Client: My target is a response regulator from Flavobacterium, with this sequence: MKSSKKIYYLVDSLDDFSFLKGIGEDIGYQVIIFLDGKFMLRTLELQEEKPEIIILDIHMPIFNGEEIVEIIRKKESLKHIPIIMISSAYPKKLINEFNKLGVKHLFKRNNLKDFKGTLEKVLEESMKMDEVECN

My starting minibinder is: HISEKEFEELLEEFKKYLERIFKRFKEKSPLSEEQLKELRKIFKARYEQFKKILKKSGDPEEAKAFLEYLN

Consultant: Every structure and outcome here is a computed prediction, not a laboratory measurement.

Client: Before I order a binder with lysine 26 to alanine and arginine 46 to asparagine, do they hurt binding?

Consultant: No, they are predicted to help, and this candidate becomes the current lead. On helix 2, Asn46 keeps arginine's hydrogen bond to the target's Ile33 backbone and its packing on Phe39, but leaves Phe34. Binder Gln35 and Gln49 gain contacts with target Asp15 and Thr43. Position 26 has no steady contact either way, though neither substitution can be credited alone.

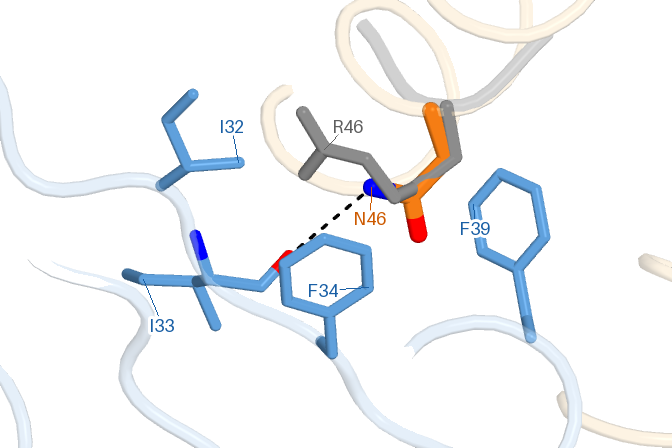
Arginine 46 to asparagine near target Ile33, Phe34 and Phe39, with the old side chain gray, the new orange and the target blue. Each close-up shows one of several predicted models, with close polar atoms joined by dashes; the description keeps to bonds found in a majority of the models.

Client: Do leucine 39 to alanine and alanine 45 to asparagine weaken the interaction?

Consultant: Yes, the predicted interaction is far weaker. Binder Leu39 rests against target Leu14, which alanine hardly reaches, and binder Arg24 loses its salt bridge to target Asp36. Position 45 makes no lasting contact, so lost hydrophobic packing is the likelier cause.

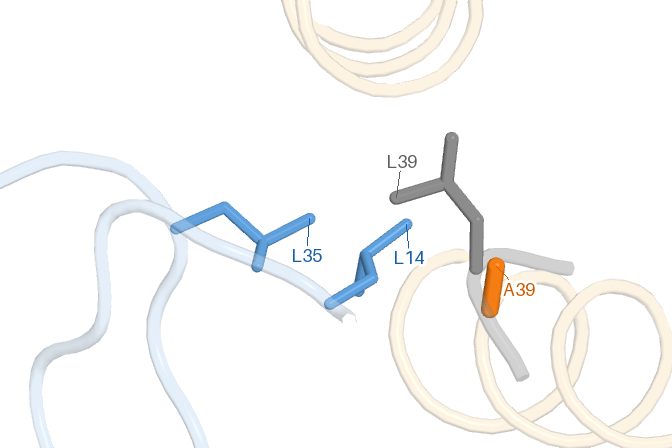
Leucine 39 to alanine beside target Leu14 and Leu35.

Client: With arginine 24 to asparagine and alanine 65 to valine, would binding get stronger?

Consultant: No, it is expected to weaken. From helix 1, Arg24 hydrogen-bonds to the target's Leu35 backbone and pairs with Asp36. Short, neutral asparagine does neither, which probably matters more than position 65, where neither residue engages the target.

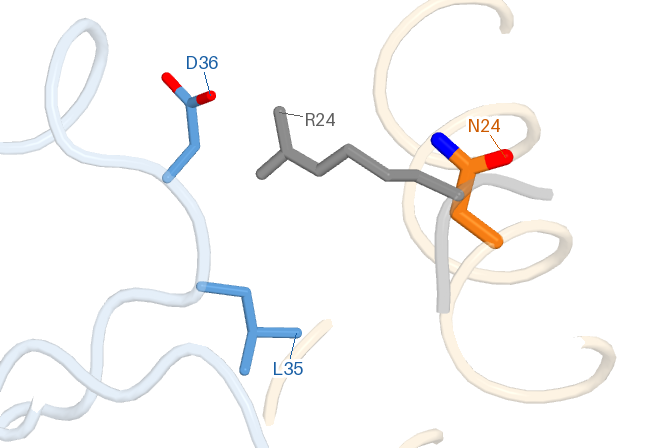
Arginine 24 to asparagine beside target Leu35 and Asp36.

Client: How does a candidate with phenylalanine 14 to isoleucine and phenylalanine 25 to isoleucine fare against the current lead?

Consultant: It fares far worse in the prediction. Binder Ile14 only grazes target Phe39, where phenylalanine packed. Binder Ile25 keeps target Leu14 and Leu35 but loses Asp12 and Ser13. Broad rings apparently cover this surface better, though the two effects cannot be separated.

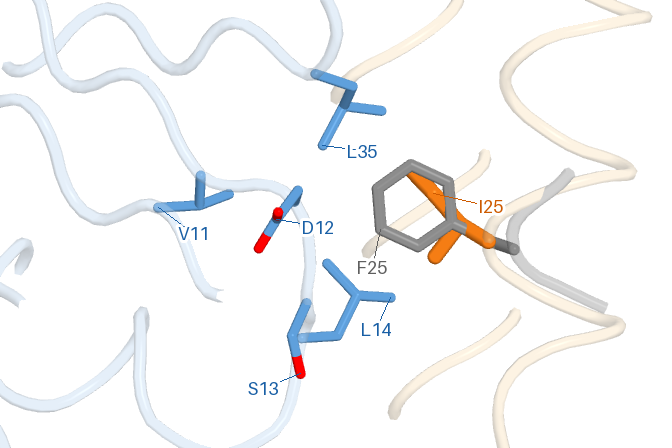
Phenylalanine 25 to isoleucine near target Asp12, Ser13, Leu14 and Leu35.

Client: Should arginine 24 to histidine with phenylalanine 43 to tyrosine be avoided?

Consultant: Yes, predicted binding drops. Like asparagine, histidine loses both arginine contacts, suggesting this position needs reach and positive charge. Binder Tyr43 also gives up phenylalanine's packing on target Leu35, so either substitution could be responsible.

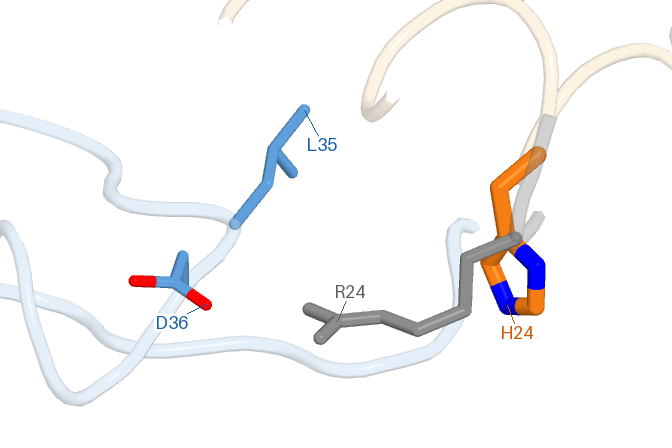
Arginine 24 to histidine beside target Leu35 and Asp36.

Client: My budget only covers improvements. Does leucine 18 to alanine with glutamate 62 to leucine qualify?

Consultant: It doesn't; computed binding goes down. Binder Leu62 packs on target Leu46, which glutamate only brushed, and position 18 has no steady contact either way. The contacts don't explain the drop; perhaps Leu18 supports the binder's own fold.

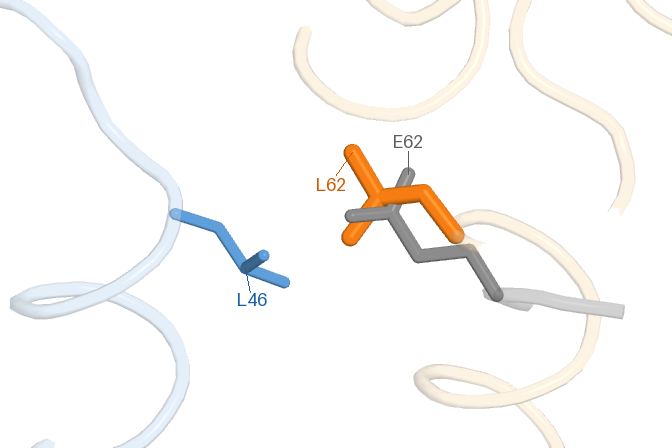
Glutamate 62 to leucine beside target Leu46.

Client: Before I order phenylalanine 25 to tyrosine, does it hurt binding?

Consultant: No, it is predicted to be essentially neutral. The ring keeps its packing, and tyrosine adds hydrogen bonds to the target backbone at Val11 and Leu35. These may only repay the cost of taking a hydroxyl out of water.

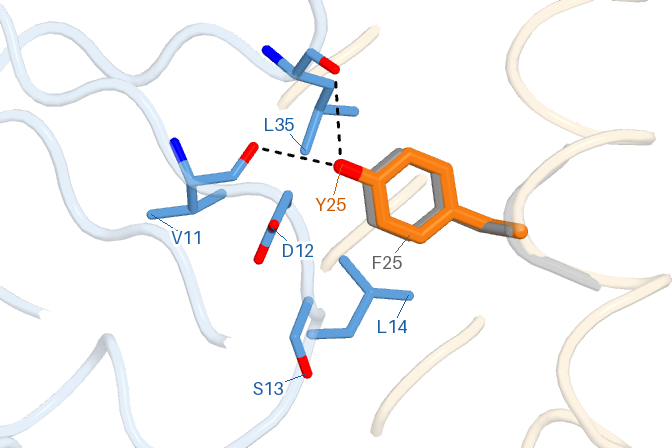
Phenylalanine 25 to tyrosine near target Val11, Leu14 and Leu35.

Client: Does lysine 15 to arginine weaken the interaction?

Consultant: No, the modelled interaction is essentially unaffected. This helix 1 position stays positive, and neither side chain engages the target.

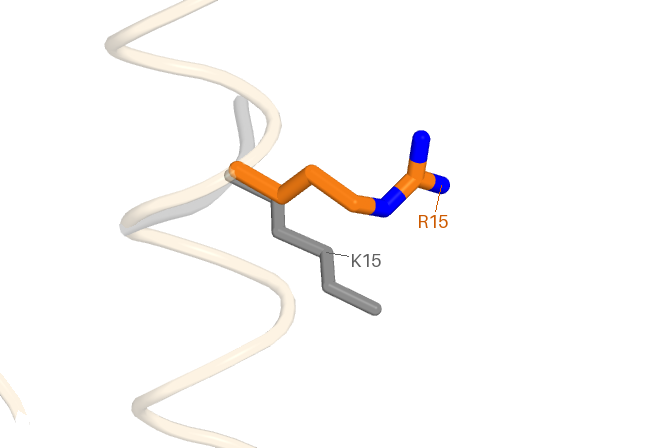
Lysine 15 to arginine, with no target residue close enough to draw.

Client: If the binder carried glutamate 34 to lysine, would binding get stronger?

Consultant: No, predicted binding stays about the same. The charge reverses, but at a helix 2 position with no steady target contact before or after.

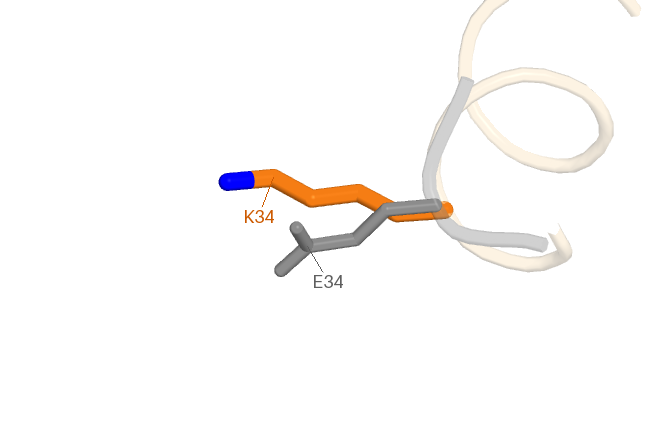
Glutamate 34 to lysine, with no target residue in drawing range.

Client: How does leucine 31 to alanine compare with the current lead?

Consultant: It is predicted to fare worse. Either residue in this binder loop only skims target Leu14, but binder Arg24, Gln35 and Phe43 lose contacts with target Asp36, Asp15 and Leu35, respectively. Leucine may help hold the neighboring helices in place.

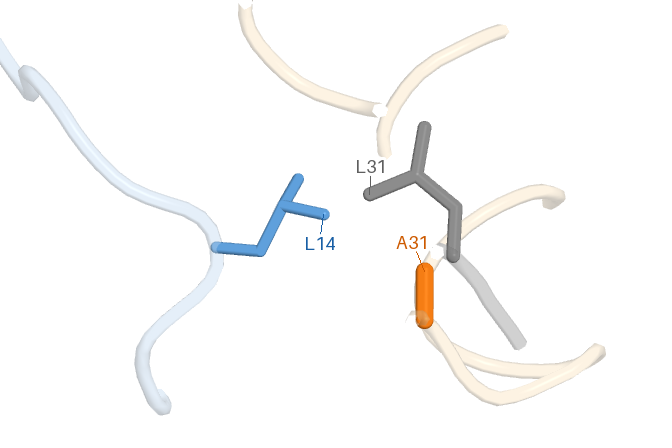
Leucine 31 to alanine beside target Leu14.

Client: Should glutamine 35 to lysine be avoided?

Consultant: Not necessarily; the prediction is neutral. Lysine still lies against target Leu14 and trades the hydrogen bond with Asp15 for a salt bridge. Either long polar side chain seems to suit this spot.

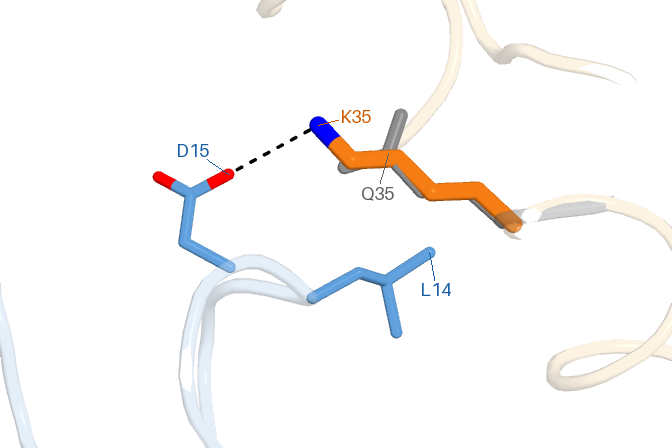
Glutamine 35 to lysine beside target Leu14 and Asp15.

Client: Does leucine 31 to aspartate earn a place in my budget?

Consultant: It doesn't; predicted binding falls. Aspartate loses even the light contact with target Leu14. Together with the alanine result, that suggests the loop needs a sizable hydrophobic residue here.

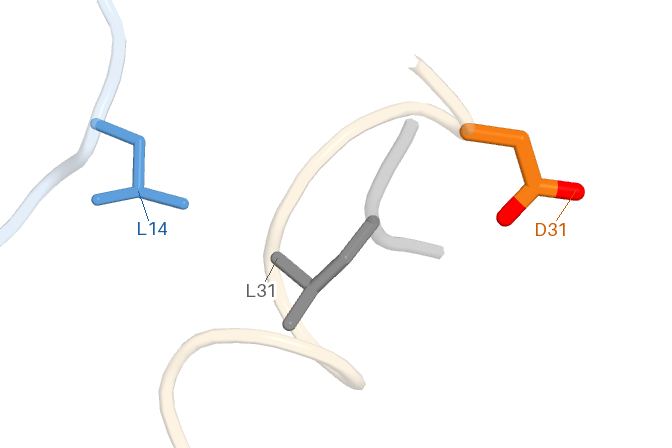
Leucine 31 to aspartate beside target Leu14.

Client: Before phenylalanine 66 to tyrosine goes on the order sheet, does it hurt binding?

Consultant: Yes, binding is expected to suffer. On helix 3, tyrosine keeps target Phe39 and Arg42 but loses Leu46, although binder Tyr69 gains a backbone hydrogen bond with target Lys38. The hydroxyl probably fits this largely hydrophobic patch poorly.

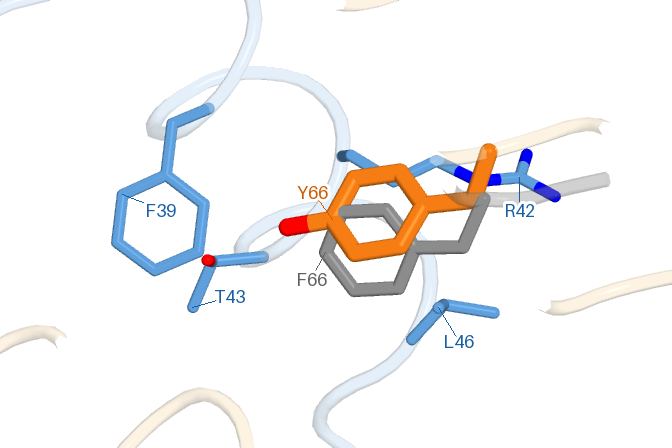
Phenylalanine 66 to tyrosine near target Phe39, Arg42 and Leu46.

Client: Does phenylalanine 25 to tyrosine with glutamate 62 to glutamine weaken the interaction?

Consultant: No, the predicted interaction is about the same. Binder Tyr25 repeats its backbone hydrogen bonds and Gln62 settles against target Leu46, while binder Lys56 loses its salt bridge to target Glu48. The lead stays unchanged.

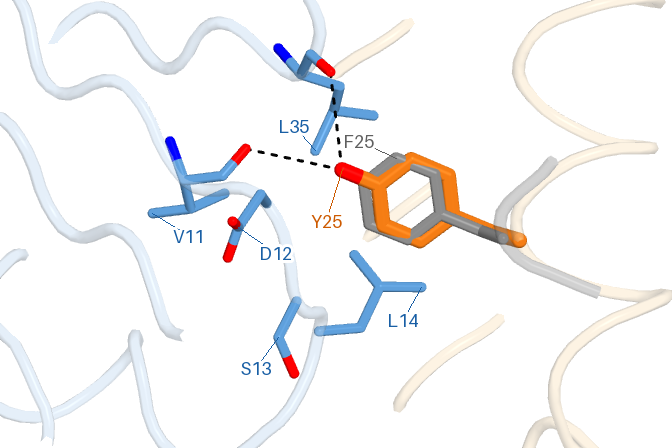
Phenylalanine 25 to tyrosine near target Val11, Leu14 and Leu35.

Client: Would asparagine 71 to alanine make binding stronger?

Consultant: No, computed binding holds about level. The binder's last residue hardly meets target Lys38 in either form, so little seems at stake.

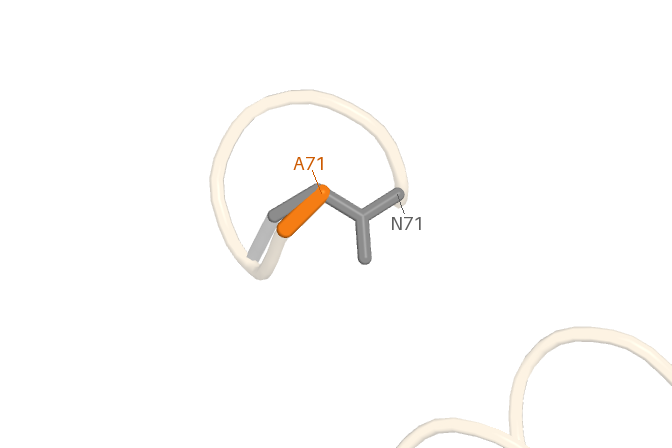
Asparagine 71 to alanine, with no target residue near enough to show.

Client: How does isoleucine 21 to alanine fare against the current lead?

Consultant: Far worse, with no reliable bound arrangement predicted. Binder Ile21 sits against target Leu35 and Asp36, and alanine presumably leaves a gap in that central packing.

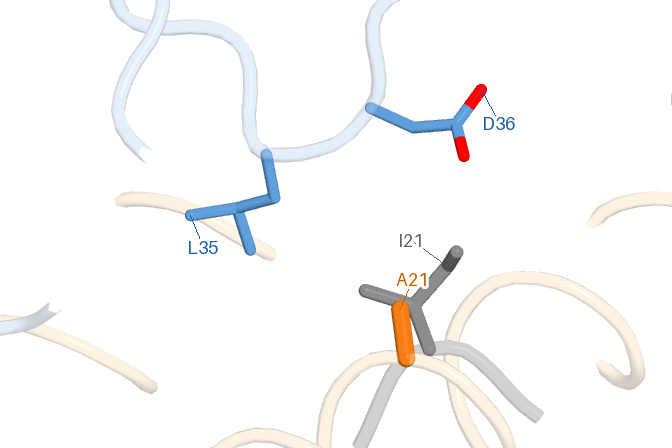
Isoleucine 21 to alanine beside target Leu35 and Asp36.

Client: Should glutamine 35 to phenylalanine with leucine 70 to glycine be avoided?

Consultant: Yes, predicted binding drops sharply, and the binder cannot be placed with confidence. Phenylalanine cannot supply glutamine's hydrogen bond to target Asp15, while glycine removes the side chain covering target Lys38 and Phe39 and may loosen helix 3. Either could be to blame.

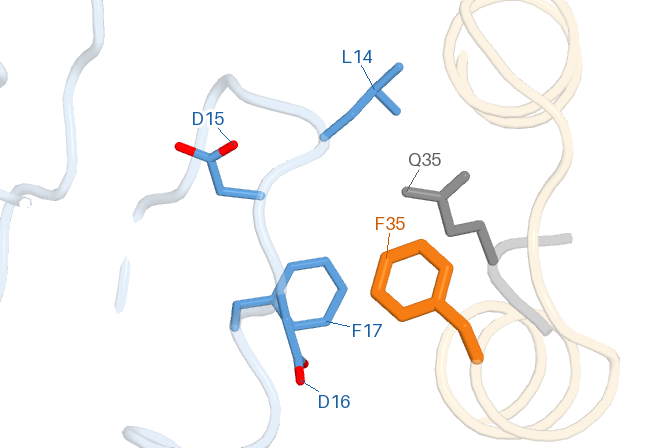
Glutamine 35 to phenylalanine near target Leu14, Asp15 and Phe17.

Client: Does isoleucine 53 to arginine with lysine 56 to aspartate qualify for my budget?

Consultant: It doesn't; modelled binding falls steeply. On helix 2, Arg53 keeps target Leu46 but loses Thr43, and Asp56 breaks the salt bridge with target Glu48. Losing that bridge was tolerated earlier, so charge repulsion or a charge replacing hydrophobic isoleucine may matter more.

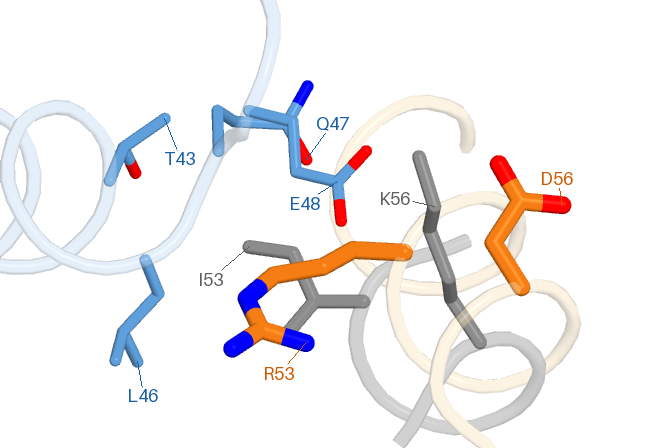
Isoleucine 53 to arginine and lysine 56 to aspartate near target Thr43, Leu46 and Glu48.

Client: Before I order glutamine 49 to isoleucine, does it hurt binding?

Consultant: No, it is predicted to help, and this candidate becomes the current lead. Binder Gln49 packed only on target Thr43; isoleucine also reaches Phe34 and Phe39. A branched hydrophobic side chain plausibly suits those rings better than an amide.

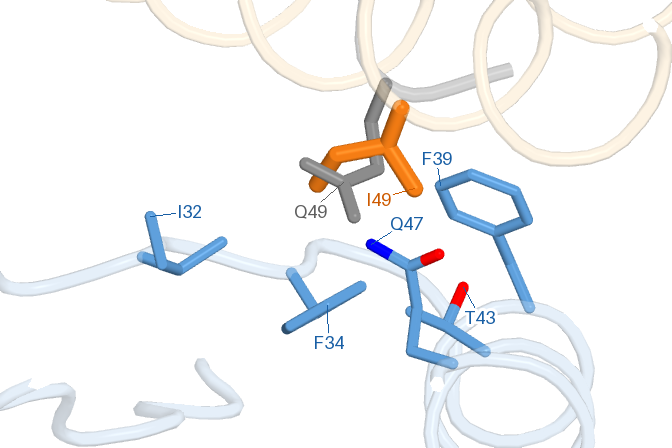
Glutamine 49 to isoleucine near target Phe34, Phe39 and Thr43.

Client: Which design is best overall?

Consultant: That one, combining lysine 26 to alanine, arginine 46 to asparagine and glutamine 49 to isoleucine. It is predicted to bind far better than the start, with a confidently modelled interface. Its sequence is: HISEKEFEELLEEFKKYLERIFKRFAEKSPLSEEQLKELRKIFKANYEIFKKILKKSGDPEEAKAFLEYLN

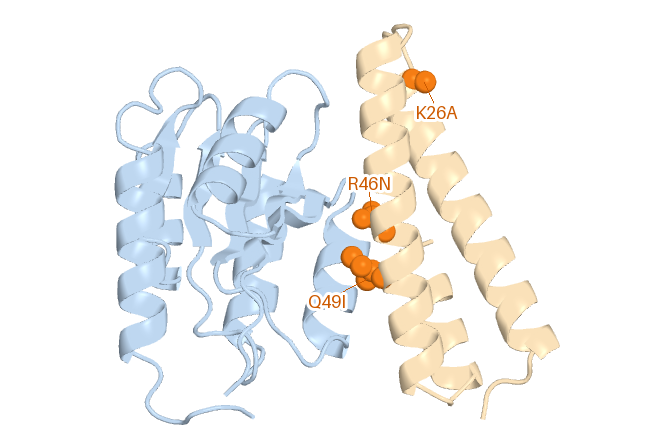
The final complex, with the target pale blue, the binder pale orange and the substituted side chains as orange spheres.

Client: What does this target want from a binder?

Consultant: The predictions favor hydrophobic cover over two patches. Around target Leu14 and Leu35, that means binder Ile21, Leu31, Leu39 and Phe43, with phenylalanine or tyrosine at 25. Around target Phe34, Phe39, Thr43 and Leu46, it means binder Phe14, Ile49, Ile53, Phe66 and Leu70. Among polar contacts, they favor binder Arg24 at target Asp36, glutamine or lysine at 35 facing target Asp15, and Asn46 at the target's Ile33 backbone.

They disfavor shrinking those hydrophobic residues, shortening Arg24, adding a hydroxyl at 66, placing aspartate at 31, or combining Arg53 with Asp56. Several of these preferences rest on paired substitutions and are less certain. Binder positions 15, 34 and 71 tolerate the substitutions tried, and an extra contact alone does not guarantee better predicted binding.